# Shaping a minibinder against an Smr domain-containing protein

The target, an Smr domain-containing protein from Ceratobasidiaceae: MSLAHQDPHYESLRAQARQAGDNMSKSFEDAQKAFERGQKAKAKQLSDAGRRYQAEMKRLDAEASKWVHERKSKLNSGEKDGLDLHGLYVNEAVTLAEDGIRDARNRGQEELRLIVGRGSHSPKNMAKLKPAIISLLSRKRLDFTADPRNEGVIVVHF

The starting binder, 63 residues long: VVDELAELLESFEESDDEIVESIGFSLYVKFFQFYYKYIRENGVSDFDAFSDEFLAEFLESLE

Predicted complex (target, then binder):
Amino acid sequence: MSLAHQDPHYESLRAQARQAGDNMSKSFEDAQKAFERGQKAKAKQLSDAGRRYQAEMKRLDAEASKWVHERKSKLNSGEKDGLDLHGLYVNEAVTLAEDGIRDARNRGQEELRLIVGRGSHSPKNMAKLKPAIISLLSRKRLDFTADPRNEGVIVVHF
Amino acid sequence: VVDELAELLESFEESDDEIVESIGFSLYVKFFQFYYKYIRENGVSDFDAFSDEFLAEFLESLE
Repeated sequence: MSLAHQDPHYESLRAQARQAGDNMSKSFEDAQKAFERGQKAKAKQLSDAGRRYQAEMKRLDAEASKWVHERKSKLNSGEKDGLDLHGLYVNEAVTLAEDGIRDARNRGQEELRLIVGRGSHSPKNMAKLKPAIISLLSRKRLDFTADPRNEGVIVVHF
Repeated sequence: VVDELAELLESFEESDDEIVESIGFSLYVKFFQFYYKYIRENGVSDFDAFSDEFLAEFLESLE
């Protein structure tokens, strides 16, 4: 059984949401141009299209966030490698990490592994996630170490 | 708050006064472009939880 954030469906939802957001931005830009040319009906059509793209983006991102939430219980219920955060938006990853830390403490765990990157094929995402997760751990005054064999893993010590 | 602000700006857009209508439409466009930028920078999963902060940052962006 694959993890939800590794699922092509999750990745497809985020790609579709990004496309809808780009379409939204273009529609509003074109609406402004039409308005400046005195084409009020066209400007309204384009702004209405922009609002439809905004609603589509919001729906797709909410569906993707549902996937992240549904994976939380599986990630915490015996995952041997720890909590896998790679490829998630920073806010989603921080929220999931906070929940995972709380759950690990409640279970009396001595350590929690946080995966913020996998190999070299996601360096841009790891470049954003790793500092955000380290900042979270510092705010909570938690000890942590980098895994010397895997730069994409942070080990939290309780 | 985001939906409420969008509705308010839309009401200016529908004004009979051409100057008010023009300002309202321009602000409406700026609002949605700022909204998209905000989502891109901050993530999307709990946008409503940041509604008051979003509004404050949008208003500051107009200055």

The site is largely helical. The binder's second helix lays aromatic side chains along target Met24, Phe28, Phe35 and Met57, while binder glutamates pair with target Lys40 and Arg51. Every structure and binding outcome here is computed, not measured.

Each design makes replacements in the reference, the best binder so far, and is compared with it. Replaced residues always belong to the binder.

## 1. Positions 32 and 45

Phe32, in the second helix, rests on target Phe28, Arg51 and Gln54; loop residue Ser45 has no stable partner. Could histidine in place of Phe32 and tyrosine in place of Ser45 give a tighter hold?

Prediction: No, a looser hold. No reliable pose emerges, so contacts cannot tell us why.

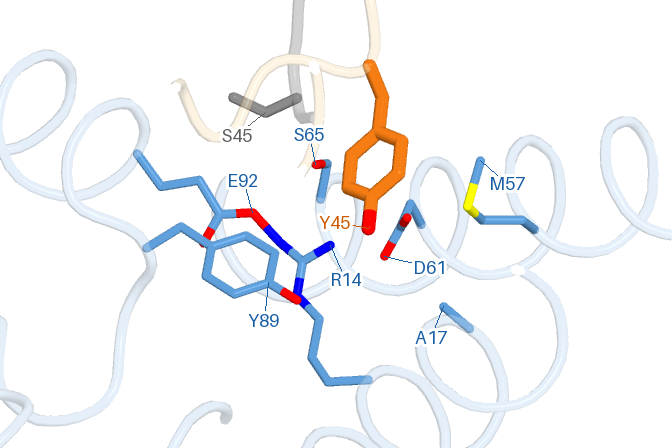
Tyrosine in place of Ser45, overlaid on the earlier pose near target Asp61, Ser65 and Tyr89, with the old side chain gray, the new one orange and target residues blue. Throughout, dashed lines are the polar contacts of just the one model drawn; the text counts only contacts that most of the models share.

## 2. Positions 25, 26 and 32

In the second helix, Phe25 sits against target Ala31, Phe35, Ala43 and Ser47, and Ser26 grazes target Gln32. Would leucine in place of both Phe25 and Phe32, with aspartate in place of Ser26, make the binder better?

Prediction: Probably not; it looks far worse. The pose is uncertain, though losing both rings plausibly costs packing.

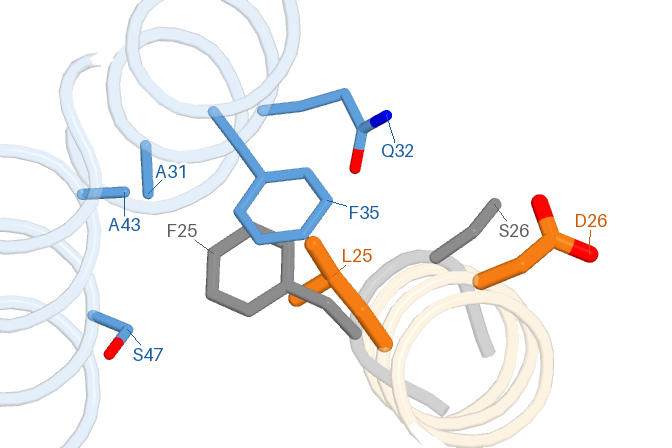
Leucine in place of Phe25 and aspartate in place of Ser26, overlaid on the earlier pose by target Ala31, Gln32 and Phe35.

## 3. Positions 3 and 33

Asp3, in the first helix, brushes target Lys58; Gln33, in the second, skims target Ser25, Phe28 and Glu29. Which way does affinity move with isoleucine in place of Asp3 and glutamate in place of Gln33?

Prediction: Downward. Without a dependable pose, repulsion from target Glu29 is only a guess.

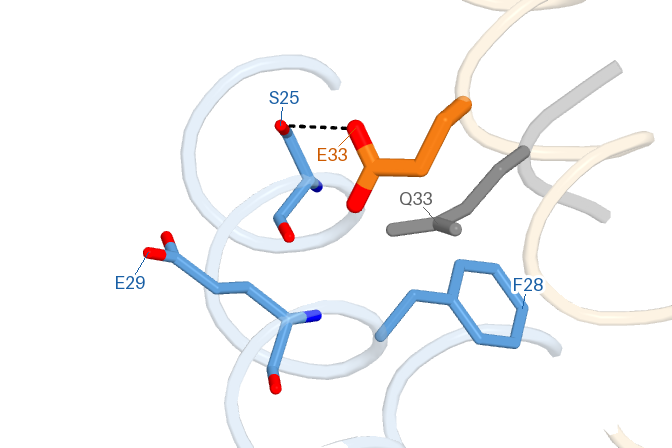
Glutamate in place of Gln33, with target Ser25, Phe28 and Glu29.

## 4. Positions 21, 32 and 45

Glu21, in the second helix, forms a salt bridge with target Lys40. With leucine in place of Glu21, tyrosine in place of Phe32 and alanine in place of Ser45, would the binder lose grip?

Prediction: Yes, its grip would loosen. Leu21 finds no partner, Ala45 grazes target Asn91, and Tyr32 keeps target Phe28 and Gln54 but loses Arg51. New salt bridges elsewhere apparently do not compensate.

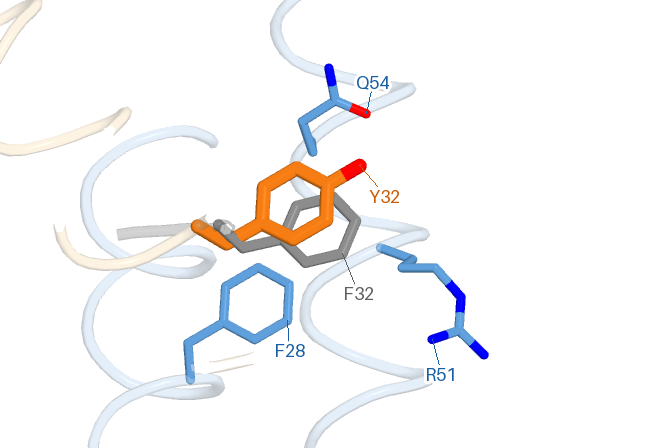
Tyrosine in place of Phe32, with target Phe28, Arg51 and Gln54.

## 5. Positions 29 and 33

Val29, in the second helix, lies on target Phe28 and Gln32. With phenylalanine in place of Val29 and lysine in place of the lightly engaged Gln33, is binding going to be worse?

Prediction: Yes, worse. Phe29 trades target Phe28 for Ala31, and Lys33 makes no lasting contact. Binder Phe25 and Phe32 both lose packing, suggesting that this pair of replacements unsettles its neighbours.

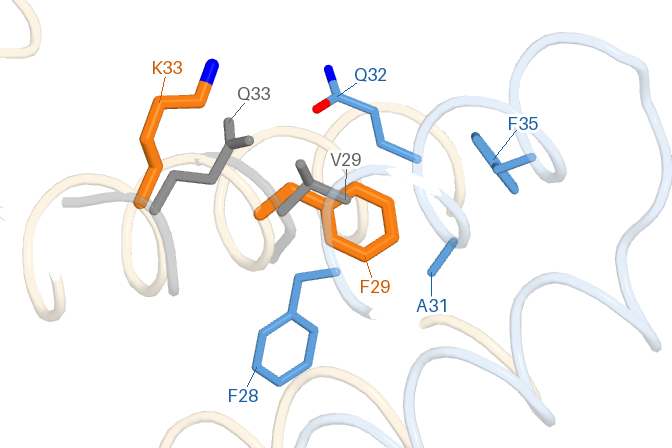
Phenylalanine in place of Val29 and lysine in place of Gln33, with the old binder overlaid on the new pose by target Phe28, Ala31 and Gln32.

## 6. Positions 29, 42 and 44

Asn42 ends the second helix without a steady partner, and loop residue Val44 brushes target Tyr89. Does tryptophan in place of Val29, with tyrosine in place of Asn42 and arginine in place of Val44, enhance binding?

Prediction: No, binding is about unaltered, and the reference stands. Trp29 keeps only target Phe28, Tyr42 skims target Lys124 and Asn125, and Arg44 approaches the like-charged target Lys128. The added bulk seems to buy little.

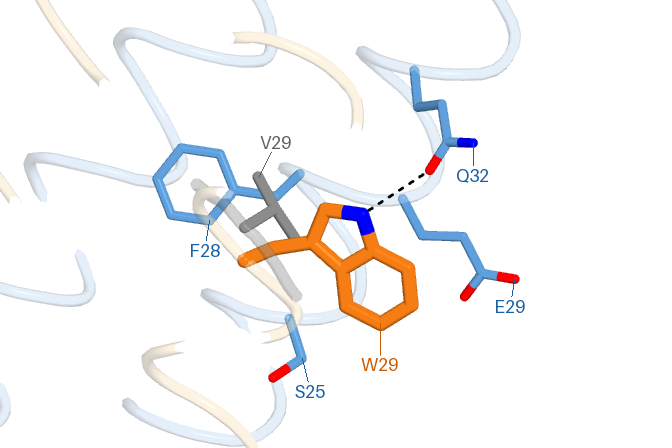
Tryptophan in place of Val29, with the old binder overlaid on the new pose by target Phe28 and Gln32.

## 7. Positions 33 and 44

Gln33 and Val44 both touch the target only lightly. Could tyrosine in place of Gln33 and glutamate in place of Val44 tighten the hold?

Prediction: No, a far looser hold. No trustworthy pose results, although an acid might sit poorly near target Asp61 and Glu92.

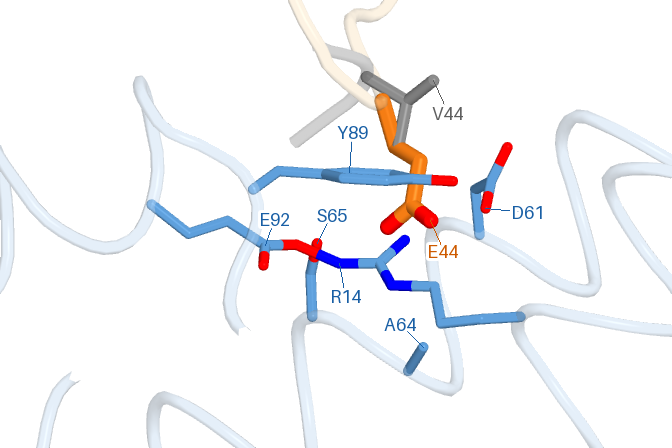
Glutamate in place of Val44, overlaid on the earlier pose by target Asp61, Tyr89 and Glu92.

## 8. Positions 29, 32 and 36

Tyr36, in the second helix, covers target Gly21, Met24, Ser25 and Met57 and hydrogen-bonds to target Asp22. Would phenylalanine in place of Val29, glycine in place of Phe32 and lysine in place of Tyr36 improve the binder?

Prediction: Probably not; it looks unchanged, and the reference stays. The pose shifts, and Phe29 meets target Phe28 and Glu29. Lys36 gains a salt bridge to target Asp22 and a hydrogen bond to target Ser25. These changes may offset the lost ring at 32.

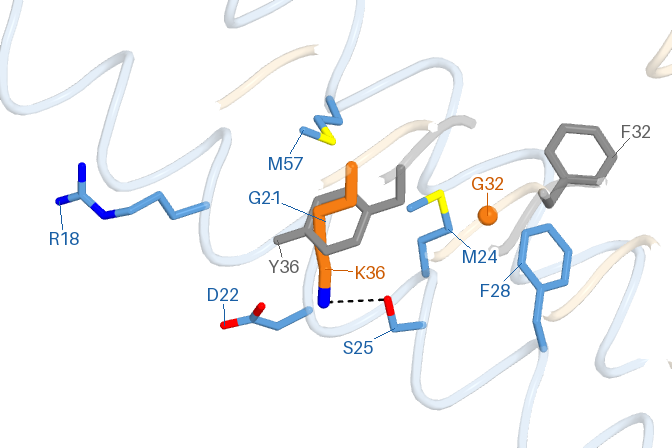
Lysine in place of Tyr36 and glycine in place of Phe32, with target Asp22, Met24, Ser25 and Phe28.

## 9. Positions 43, 44 and 46

In the loop, Gly43 and Val44 graze target Tyr89, while Asp46 has no stable contact. Where does affinity go with asparagine in place of Gly43, isoleucine in place of Val44 and serine in place of Asp46?

Prediction: Upward, making this the reference. Asn43 bonds backbone to backbone with target Val90, Ile44 rests on target Asn91, and Ser46 touches target Met57 and hydrogen-bonds to target Asp61. Binder Ser45 adds a backbone bond to target Asn91. Removing an acid near target Asp61 may help the loop settle, but the replacements share the credit.

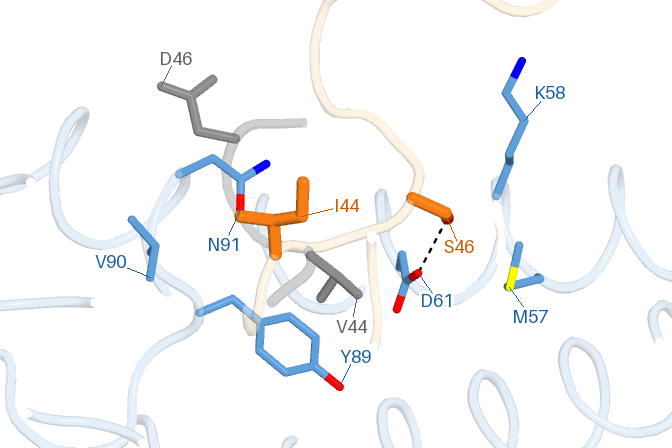
Serine in place of Asp46 and isoleucine in place of Val44, with the old binder overlaid on the new pose by target Met57, Asp61 and Asn91.

## 10. Positions 32 and 44

Phe32 still lies on target Phe28, Arg51 and Gln54, and Ile44 on target Asn91. Would alanine in place of Phe32 and valine in place of Ile44 cost grip?

Prediction: Yes, the grip would loosen. Ala32 retains only target Phe28, and Val44 merely skims the target. Reduced packing at either position could be responsible.

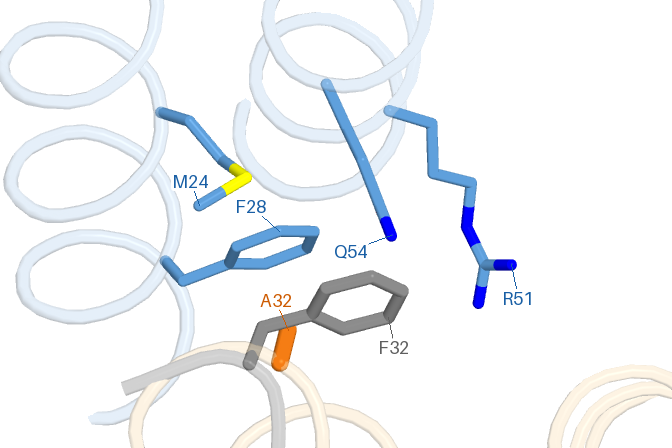
Alanine in place of Phe32, with target Met24, Phe28, Arg51 and Gln54.

## 11. Positions 32 and 45

Ser45 now rests on target Tyr89, its backbone bonded to target Asn91. With leucine in place of Phe32 and valine in place of Ser45, will binding be worse?

Prediction: Yes, far worse. Two engaged positions change together, and no reliable pose shows which matters more.

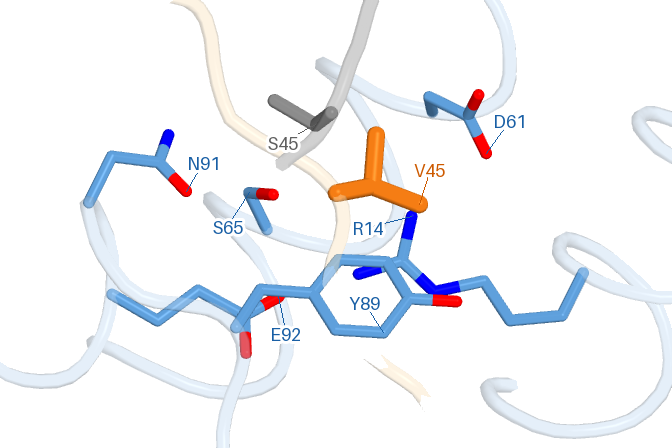
Valine in place of Ser45, with target Asp61, Tyr89 and Asn91.

## 12. Positions 13 and 21

Glu13, in the first helix, pairs with target Lys44, and Glu21 with target Lys40. Does glutamine in place of both Glu13 and Glu21 enhance binding?

Prediction: Yes, it enhances binding, and this becomes the reference. Neither glutamine holds a contact, but binder Tyr35 gains packing on target Gln54, and binder Asn43 reaches target Lys128 and the backbone of Leu88. The salt bridges appear dispensable; local contacts do not explain the gain.

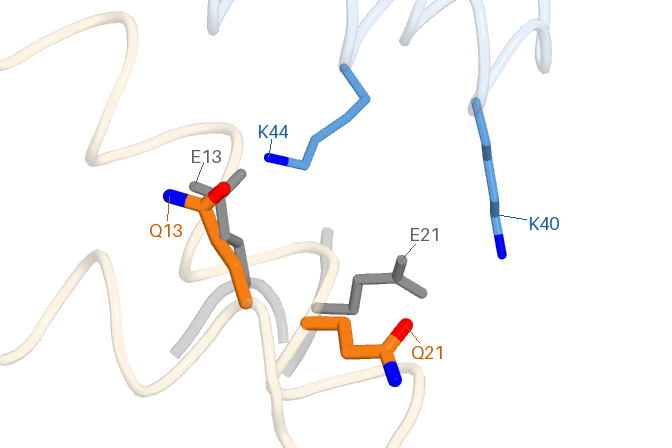
Glutamine in place of Glu21 and Glu13, with target Lys40 and Lys44.

## 13. Positions 25, 32 and 45

Phe25 occupies the patch around target Phe35, Phe32 lies on target Phe28, and Ser45 on target Tyr89. Could tryptophan in place of Phe25, glutamine in place of Phe32 and valine in place of Ser45 hold tighter?

Prediction: No, a looser hold. Trp25 keeps the same partners. Gln32 hydrogen-bonds to target Gln54 but loses Arg51, Val45 loses the bond to target Asn91, and binder Tyr35 leaves target Met24 and Met57. These scattered losses probably outweigh the new bonds.

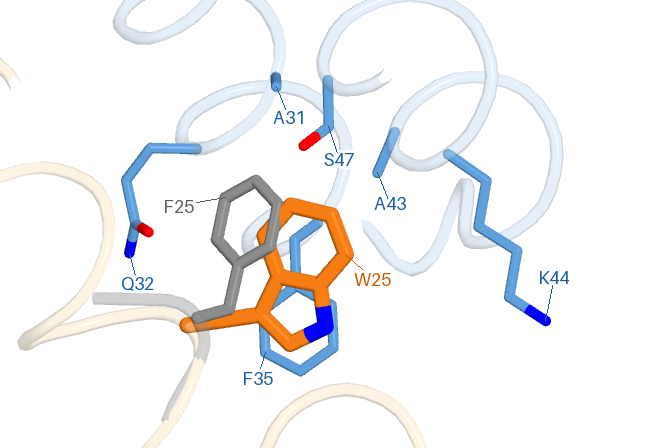
Tryptophan in place of Phe25, with the old binder overlaid on the new pose by target Ala31, Phe35, Ala43 and Ser47.

## 14. Positions 40 and 45

Arg40, in the second helix, lies against the like-charged target Arg18 and pairs with target Asp22. Would phenylalanine in place of Arg40 and asparagine in place of Ser45 make the binder better?

Prediction: Probably not; it looks worse. Phe40 only brushes target Arg18, and Asn45 exchanges target Asn91 for bonds to Asp61 and Glu92. The lost salt bridge or the altered loop bonding may be the cost.

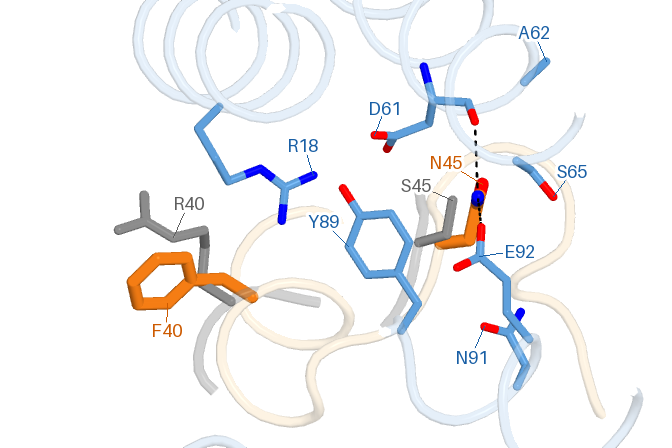
Asparagine in place of Ser45 and phenylalanine in place of Arg40, with target Arg18, Asp61, Asn91 and Glu92.

## 15. Positions 35, 39 and 42

Along the second helix, Tyr35 covers target Met24, Gln54 and Met57, Ile39 touches target Met57, and Asn42 grazes target Val90 and Lys128. How does affinity move with glutamine in place of Tyr35, valine in place of Ile39 and serine in place of Asn42?

Prediction: Sharply downward. Gln35 keeps just a hydrogen bond to target Gln54, Val39 loses contact, and Ser42 remains marginal. Lost packing on the target's methionines is a likely cause.

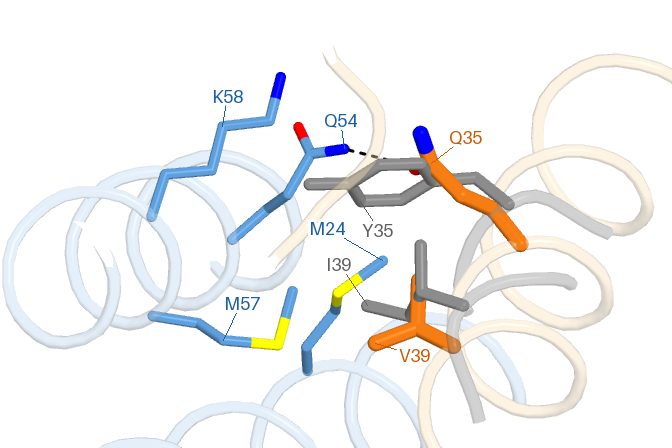
Glutamine in place of Tyr35 and valine in place of Ile39, with target Met24, Gln54 and Met57.

## 16. Positions 32, 33 and 45

Beside Phe32, Gln33 skims target Phe28 and Glu29. With leucine in place of Phe32, arginine in place of Gln33 and glutamate in place of Ser45, would the binder lose grip?

Prediction: Yes, its grip would loosen greatly. The pose is unresolved, though target Asp61 and Glu92 might repel Glu45.

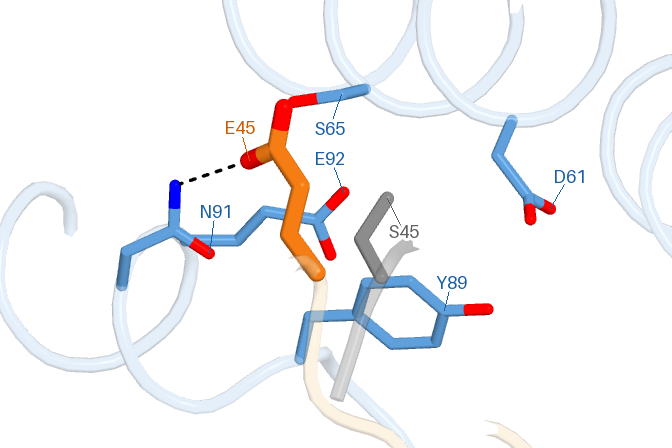
Glutamate in place of Ser45, with target Asp61, Tyr89 and Glu92.

## 17. Positions 39 and 51

Ile39 touches target Met57; Ser51, in the third helix, has no steady partner. With leucine in place of Ile39 and glutamate in place of Ser51, is binding going to be worse?

Prediction: No, better, so this becomes the reference. Leu39 keeps target Met57, and Glu51 stays unengaged. Binder Phe32 gains target Met24 and binder Tyr35 hydrogen-bonds to target Gln54, while some other contacts lapse. Both new residues favor helices, so the benefit may be indirect.

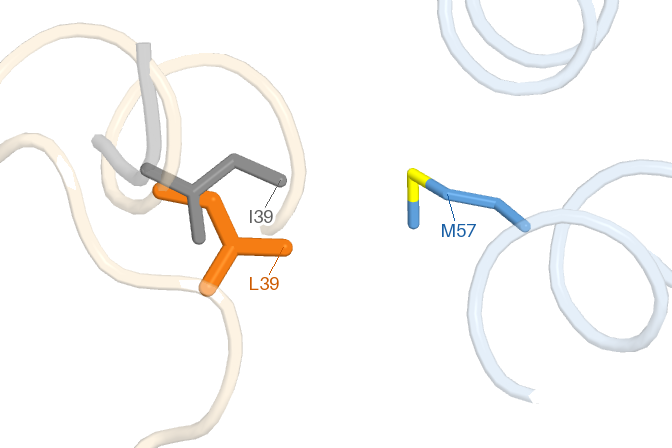
Leucine in place of Ile39, with target Met57.

## 18. Positions 41, 42 and 45

Glu41 and Asn42 brush target Lys128 from the second helix's end; Ser45 rests on target Asp61 and Tyr89 and bonds to target Asn91. Does aspartate in place of Glu41, with leucine in place of Asn42 and tyrosine in place of Ser45, enhance binding?

Prediction: No, it greatly reduces binding. Asp41 gains a backbone bond to target Lys128, Leu42 stays marginal, and Tyr45 spreads to target Ser65 and Glu92. Yet binder Asp3 loses its salt bridge to target Lys58, and binder Phe32 leaves target Met24. The contacts only partly explain so large a drop.

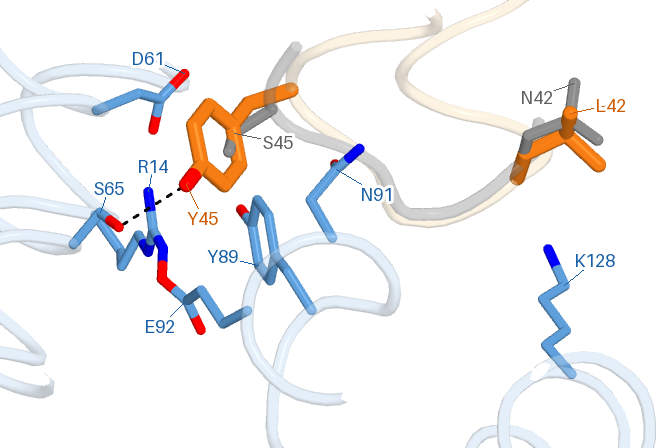
Tyrosine in place of Ser45 and leucine in place of Asn42, with target Ser65, Tyr89, Asn91 and Lys128.

## 19. Positions 3, 39 and 48

Asp3 pairs with target Lys58, Leu39 touches target Met57, and loop residue Asp48 grazes target Asn91. Could glutamate in place of Asp3, tyrosine in place of Leu39 and asparagine in place of Asp48 tighten the hold?

Prediction: No, a looser hold. Glu3 switches to target Arg51, Tyr39 extends to target Asp61 and Tyr89, and Asn48 disengages. Binder Ser46 loses its bond to target Asn91, perhaps because the ring crowds the loop.

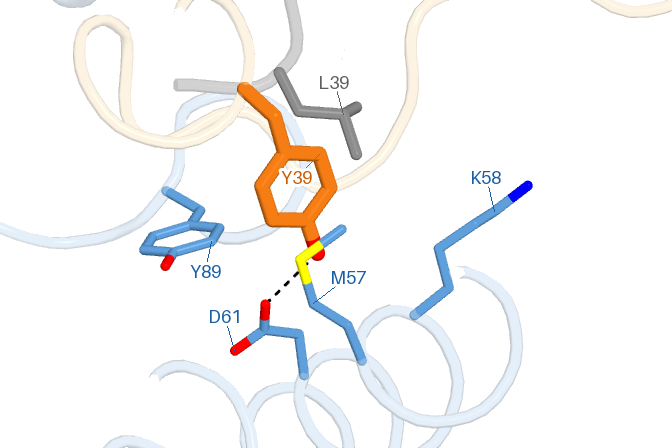
Tyrosine in place of Leu39, with target Met57, Asp61 and Tyr89.

## What this target wants from a binder

The best binder is design 17, which also carries the replacements from designs 9 and 12. Its modelled interface is confident, and it is predicted to bind far better than the start.

Its sequence: VVDELAELLESFQESDDEIVQSIGFSLYVKFFQFYYKYLRENNISSFDAFEDEFLAEFLESLE

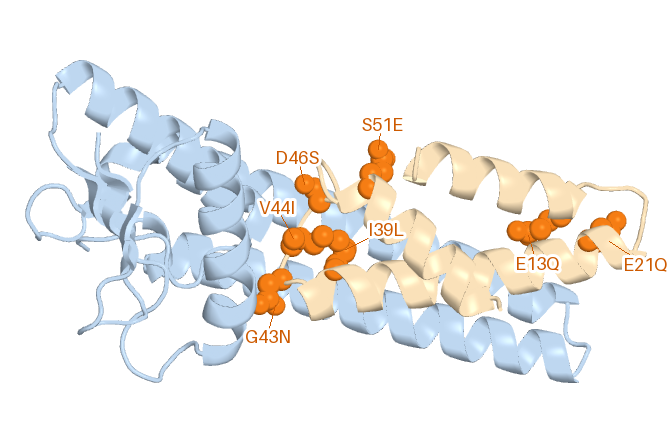
The whole final complex, with the target pale blue, the binder pale orange and side chains that differ from the start as orange spheres.

The predictions favor an aromatic face on the binder's second helix. Phe25 fills the patch around target Phe35; Tyr28 and Phe32, supported by Val29, lie on target Phe28. Tyr35 and Tyr36 combine packing on target Met24 with hydrogen bonds to target Gln54 and Asp22, respectively. A medium aliphatic residue, Leu39, suits target Met57. Binder Arg40 and Asp3 supply salt bridges to target Asp22 and Lys58, whereas neutral glutamine serves at binder positions 13 and 21.

In the binder's loop, they favor small, neutral polar residues around Ile44. Asn43 bonds through its backbone to target Val90, and Ser45 and Ser46 bond to target Asn91. Binder Phe50 adds packing on target Val90.

They disfavor acids at binder positions 44 to 46 and shrinking Tyr35 and residue 39 together. Every design replacing Ser45 or Gln33 is predicted to bind worse, as is every one replacing Phe32 except a tie with a shifted pose. No replacement is tested alone, so these preferences remain inferences from combinations.